Researcher: The target is a UPF0033 domain-containing protein from Bacillota, possibly just one domain of it: MIEVDCLGEICPVPIIRIKENLKSMKSGDSIKVVTDHSCTQQSVMDFFKNKKFKVQCEEVINGVWEITVIKG

The starting design is a 91-residue minibinder: SNALRALIDELAAGLSQSEKVELGRIIAEVVIEVTGGKYARQAREVVELYERLLRNGIEVTAEDLAQFPMSTAESPEAARRMMRLLRERAQ

Predicted structure:
């Protein structure tokens, strides 16, 4: 699992950081992004729409989200 | 707002990947100017990220380009100023 700390980063930084890691992922691999900017969830969902990935999002404390992208 | 996003979609339409990154540089300059330098550090970082995507053959999308000015336009007035400057500089 790749972990990316995006606390304090504005959009589009988190989705770009995810995109940089996609080429190295094999089926079943995951990347987790920690963000305090809610726009990241929508940008991740939009980017992976109709792609062979699963997206999970959890607000782990108020104002902080963990977004997990799992390659199918 | 929707109008700023729509303008960036229009400006990016038909551009090559390197041209989209150049548009990203123009957007960054516009954001710095409109925001009085408040986001200058973030603008440099975002441009470096666009350039890294380009070097690595990873797609830069109109969505990637639009998110930065939309995230930094702190008022409708700022968004309108950004749109005016983009129309001037990106054509």

How does it sit?

Modeller: Its third and fourth helices and their connecting loop cover a nonpolar target patch formed by Ile10, Cys11, Pro12, Val13 and Ile16. At the edges, binder Asp64 forms a salt bridge with target Lys19, and binder Arg52 forms one with target Glu20. All structures and changes in binding here are computed predictions, with no measurement to confirm them.

Researcher: Binder Gln67, in helix 4, rests against target Cys11 and Pro12. What does Q67L do?

Modeller: Predicted affinity is about the same, so the starting design remains the running best. Leucine touches the same residues, and its more hydrophobic character appears to add little.

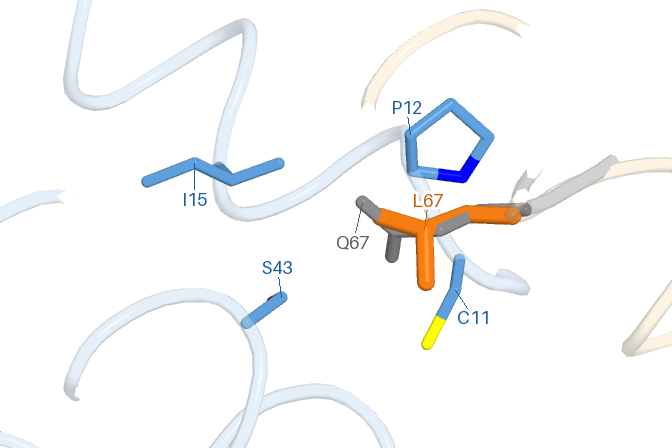
Q67L near target Cys11 and Pro12, with the old side chain gray, the new one orange and target residues blue. Only one of the repeated predictions is pictured each time, with dashes for its possible hydrogen bonds; the text follows the consensus of the predictions, so the two can differ.

Researcher: What about D64M, replacing the helix 4 aspartate that pairs with target Lys19?

Modeller: This mutant is predicted to bind far worse and is dropped. No reliable bound arrangement emerges. Methionine is uncharged, so losing the salt bridge is a likely cause.

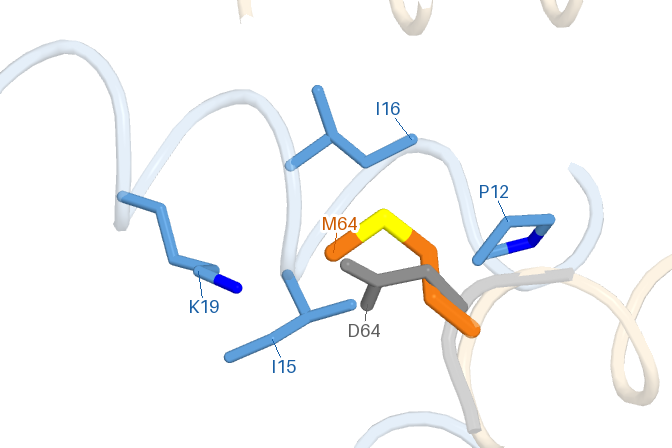
D64M beside target Pro12, Ile15, Ile16 and Lys19.

Researcher: Binder Leu53, in helix 3, lies against target Ile16. How does L53R fare?

Modeller: It is expected to reduce affinity sharply, and leucine stays. The binder can no longer be placed with confidence. Arginine probably suits neither the nonpolar surface of target Ile16 nor the positive charge of nearby Lys19.

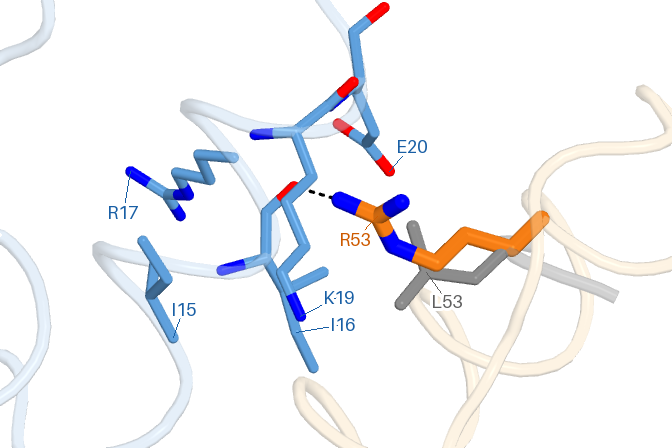
L53R with target Ile16, Arg17, Lys19 and Glu20.

Researcher: Suppose D64L and Q67E come together, changing the partner of target Lys19 and the residue over target Cys11 and Pro12?

Modeller: Predicted affinity is much lower, so neither is kept. How this mutant would dock is uncertain. Leucine cannot form the salt bridge, and glutamate brings charge to a nonpolar spot, so either could contribute.

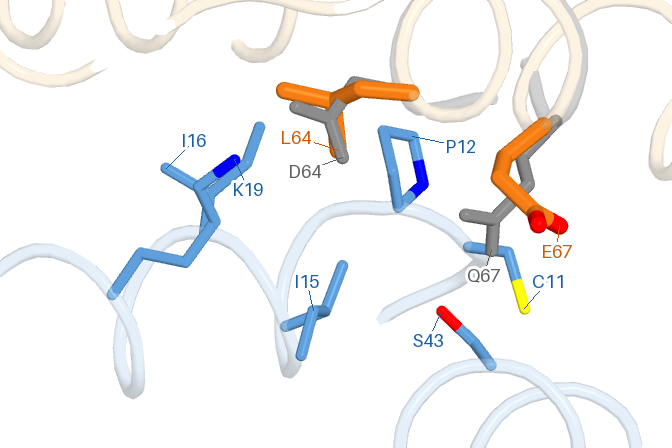
D64L and Q67E with target Cys11, Pro12, Lys19 and Ser43.

Researcher: In the binder's loop, Ile58 touches target Lys19 and Glu20, while the backbone of Glu59 hydrogen-bonds to that lysine. What happens with I58T and E59Q?

Modeller: Predicted binding is essentially unchanged, and the running best stands. Thr58 touches only target Lys19, and the backbone bond survives, as it needs no particular side chain. Elsewhere, binder Leu53 reaches target Lys19, and binder Gln67 and Ser71 hydrogen-bond to target Ser43 and the Cys11 backbone, respectively. These additions bring no evident net gain.

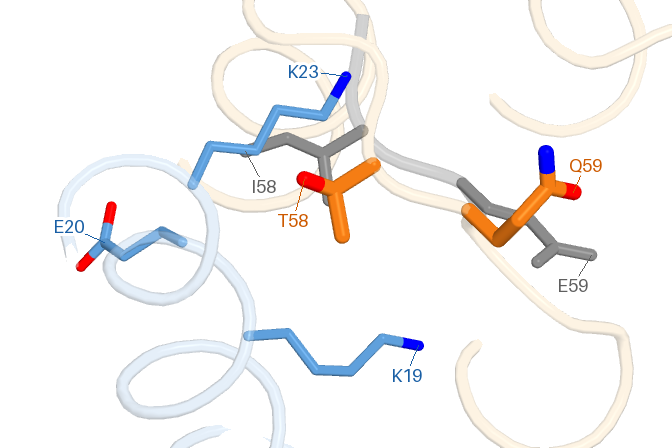
I58T and E59Q near target Lys19, Glu20 and Lys23.

Researcher: Binder Arg25, in helix 2, has no lasting contact with the target. What comes of R25K?

Modeller: The mutant is predicted to bind about as well, and arginine is retained. Lysine makes no lasting contact either, and preserving the charge away from the interface presumably disturbs little.

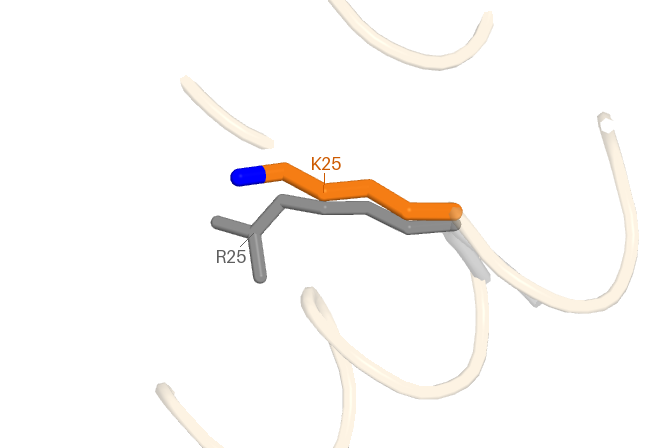
R25K, with no target residue close enough to be drawn.

Researcher: In helix 3, binder Leu49 sits on target Val13 and Ile16. What is the effect of L49F?

Modeller: It is predicted to weaken binding and is set aside. Phenylalanine keeps both contacts and reaches target Arg17, while binder Tyr39 meets target Ile10. The contacts do not explain the loss, though the rigid ring may fit less comfortably than leucine.

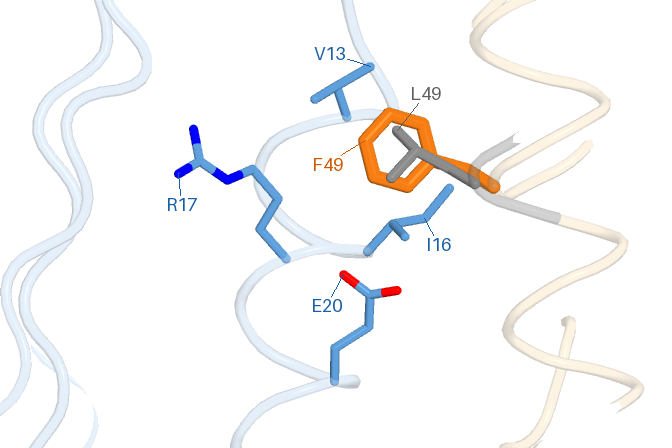
L49F beside target Val13, Ile16, Arg17 and Glu20.

Researcher: Binder Gln42, in helix 3, touches target Ile10. What if Q42F is combined with D64H, at the salt bridge to target Lys19?

Modeller: Together they are predicted to diminish binding greatly, and both are discarded. There is no dependable model of the complex. Histidine cannot supply a negative charge for the lysine, but the phenylalanine may also contribute.

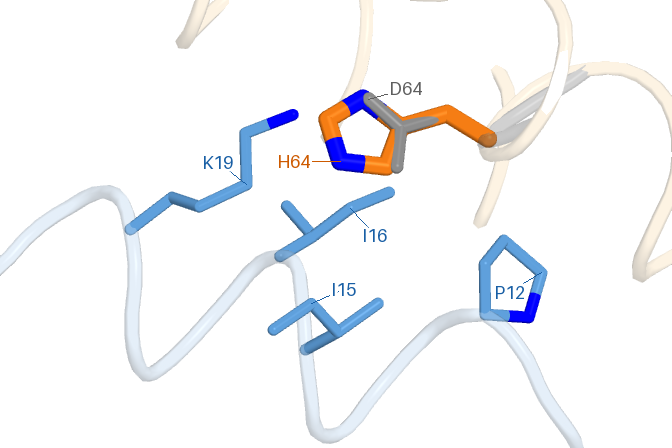
D64H near target Pro12, Ile16 and Lys19, with the mutant laid onto the earlier design's pose.

Researcher: Binder Glu45, in helix 3, lies close to target Glu9. How does E45T turn out?

Modeller: This replacement is predicted to strengthen binding, and the mutant becomes the running best. Threonine only grazes target Glu9 and Val13, so the benefit probably comes from removing repulsion between two negative charges.

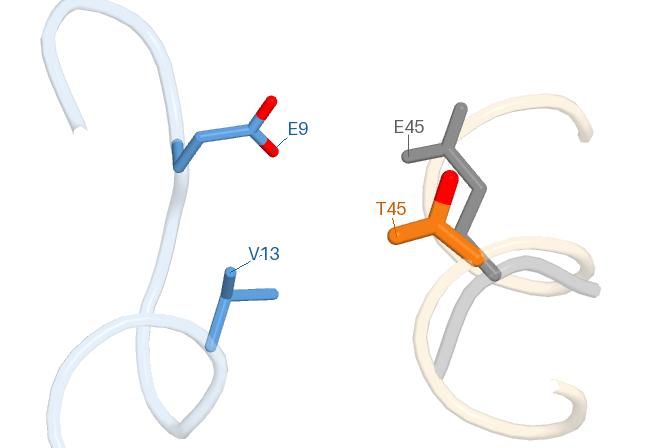
E45T with target Glu9 and Val13.

Researcher: With Thr45 in place, what about D64E and P69A in helix 4? Binder Asp64 pairs with target Lys19, while binder Pro69 has no consistent target contact.

Modeller: The pair is expected to enhance affinity, and both join the running best. Glu64 keeps the salt bridge and also nestles against target Pro12 and Lys19. Binder Tyr39 and Val46 gain contact with target Ile10, and binder Arg41 pairs with target Glu9. The longer acid may reach better, and alanine may steady the helix by restoring a backbone hydrogen-bond donor, but neither can be credited alone.

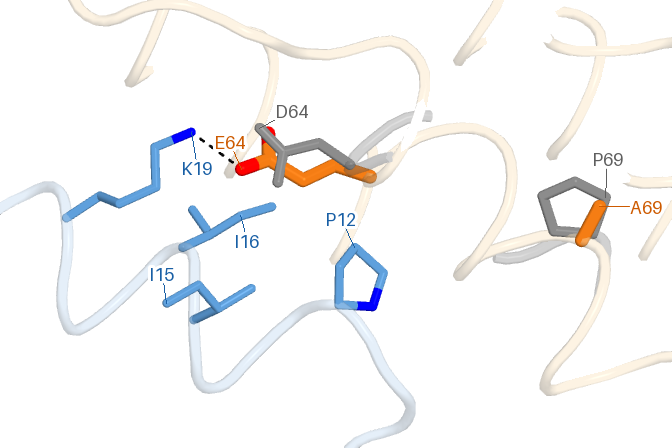
D64E and P69A with target Pro12, Ile15, Ile16 and Lys19.

Researcher: What does L53Y do to the binder's leucine contact with target Ile16?

Modeller: Predicted affinity is far lower, so Leu53 remains. The mutant has no convincing placement on the target. A bulky ring with a polar tip may be too much for the space leucine occupies.

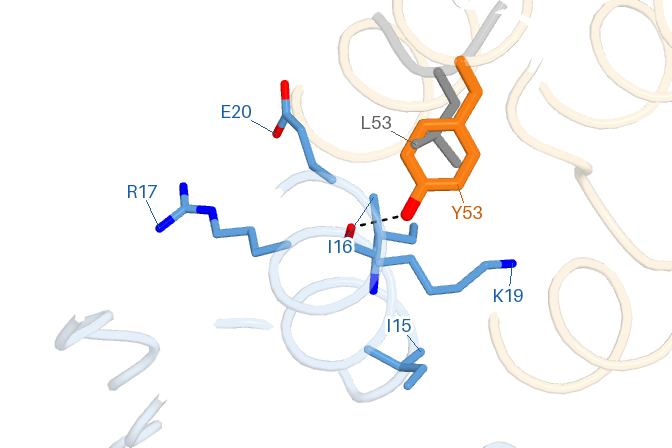
L53Y near target Ile15, Ile16, Lys19 and Glu20.

Researcher: Binder Leu49 now touches target Val13, Ile16 and Arg17, and binder Phe68, in helix 4, leans on target Ile10. How do L49I and F68Y fare together?

Modeller: The mutant is predicted to bind much worse, and neither replacement carries forward. Its contacts are too uncertain to read. Isoleucine branches near the backbone and tyrosine adds a hydroxyl, either of which could upset close nonpolar packing.

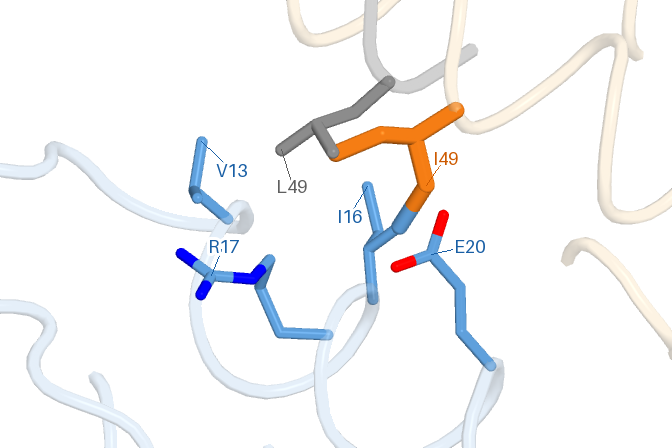
L49I with target Val13, Ile16, Arg17 and Glu20.

Researcher: And Q42H, where the binder's glutamine rests on target Ile10?

Modeller: It is predicted to boost binding and enters the running best. Histidine keeps that contact and adds a hydrogen bond to the backbone of target Gly8. Its compact polar ring can pack and bond at once, which plausibly secures it to this target loop.

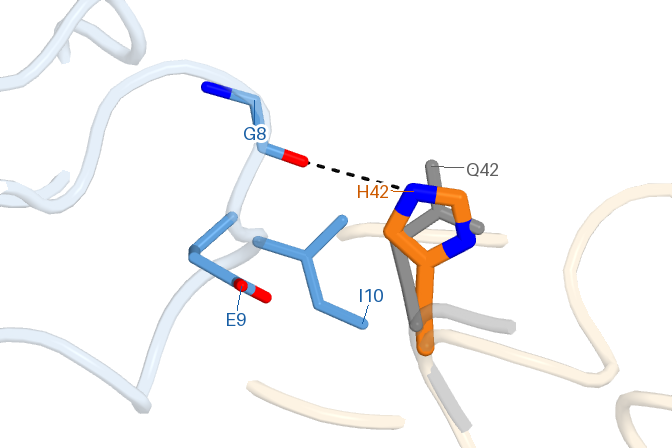
Q42H beside target Gly8, Glu9 and Ile10.

Researcher: L53E puts an acid where binder Leu53 meets target Ile16. What follows?

Modeller: Predicted affinity is lower, leaving the running best unchanged. Glu53 still touches target Ile16 and forms a salt bridge with target Lys19, but binder Glu64 loses its packing against that lysine. The two acids may compete for one partner, and glutamate probably covers the nonpolar surface less well.

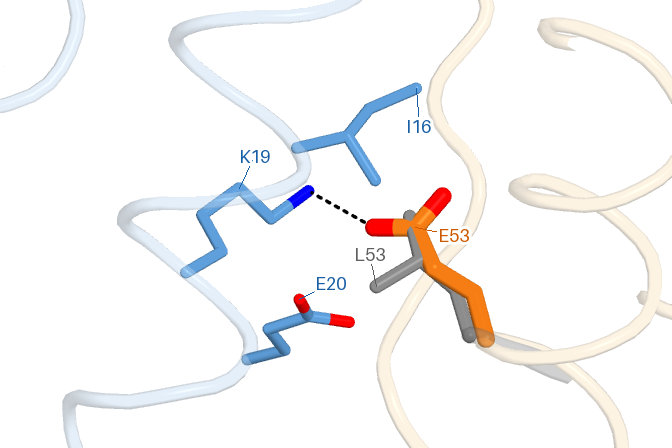
L53E with target Ile16, Lys19 and Glu20.

Researcher: Binder Thr45 brushes target Glu9 and Val13. Further along helix 3, Arg52 lies against target Glu20 in a salt bridge, close to the like charge of target Arg17. What about T45I with R52K?

Modeller: This combination is predicted to weaken binding severely and is not kept. Ile45 only skims target Glu9, Val13 and Arg17, and Lys52 retains the packing and salt bridge. However, binder Arg41 and His42 both lose hydrogen bonds to the backbone of target Gly8. That suggests the helix shifts against the target loop, though either replacement could be responsible.

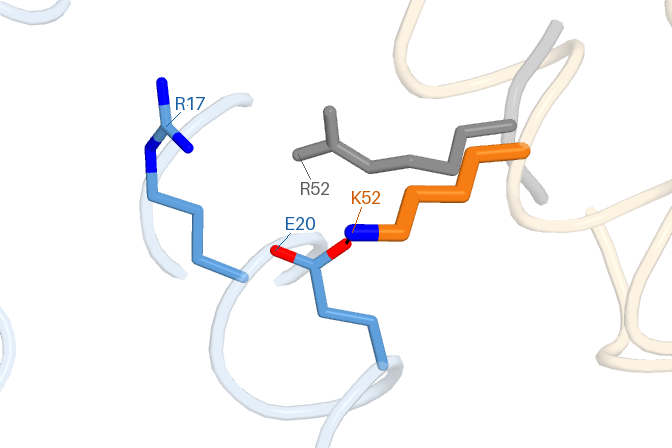
R52K near target Arg17 and Glu20.

Researcher: Binder Glu64 touches target Pro12 and Lys19 and pairs with the lysine's charge. What does E64Y give?

Modeller: It is expected to reduce affinity greatly, so glutamate stays. No trustworthy binding geometry emerges. Tyrosine removes the charge and adds bulk, and the result fits the idea that this position needs an acid.

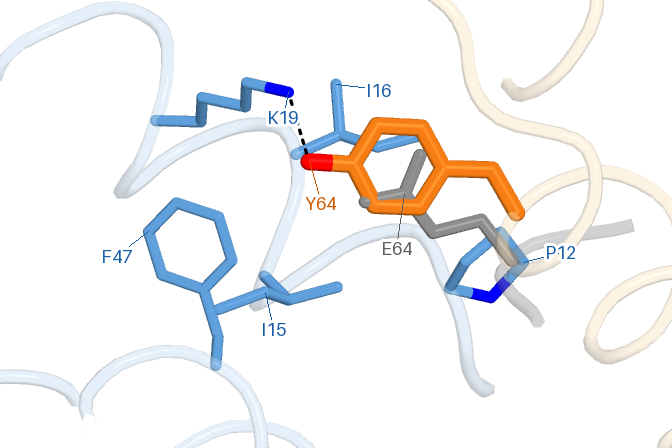
E64Y with target Pro12, Ile15, Lys19 and Phe47.

Researcher: Which design is best overall?

Modeller: The one carrying Q42H, E45T, D64E and P69A. It is predicted to bind far better than the start, with a confidently modelled interface.

Its sequence is: SNALRALIDELAAGLSQSEKVELGRIIAEVVIEVTGGKYARHARTVVELYERLLRNGIEVTAEELAQFAMSTAESPEAARRMMRLLRERAQ

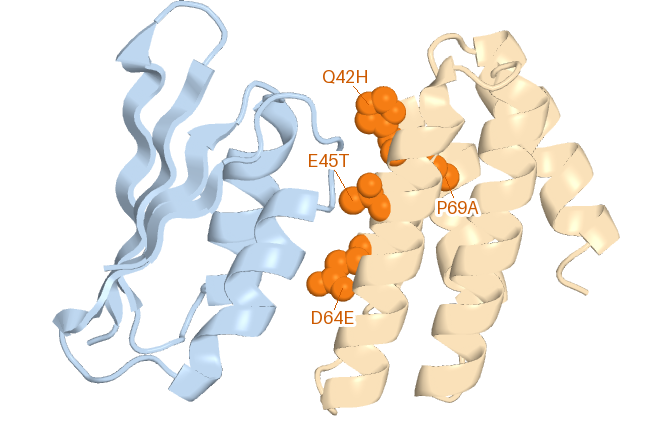
The whole final complex, with the target pale blue, the binder pale orange and the side chains that differ from the start as orange spheres.

Researcher: What does this target want from a binder?

Modeller: The predictions favor closely fitted cover for its nonpolar patch. Binder Tyr39, His42, Val46 and Phe68 gather around target Ile10, while binder Leu49, Tyr50 and Leu53 cover target Ile16. Leucine is preferred at 49 and 53 among the residues tried. Binder position 67, over target Cys11 and Pro12, accepts glutamine or leucine, and the loop tolerates I58T with E59Q.

Around that patch, they favor matched polar partners. Binder position 64 calls for an acid facing target Lys19, with glutamate alongside Ala69 faring best. Binder His42 and Arg41 hydrogen-bond to the backbone of target Gly8, and binder Arg41 and Arg52 pair with target Glu9 and Glu20, respectively. At binder position 45, a small neutral threonine is favored over an acid next to target Glu9.

The predictions argue against removing the binder's acid at 64, putting charge at 53, or placing aromatic rings at 49 or 53. They also disfavor L49I with F68Y and T45I with R52K, modest as those changes look. An extra contact or salt bridge does not ensure higher predicted affinity when it replaces a side chain that already fits.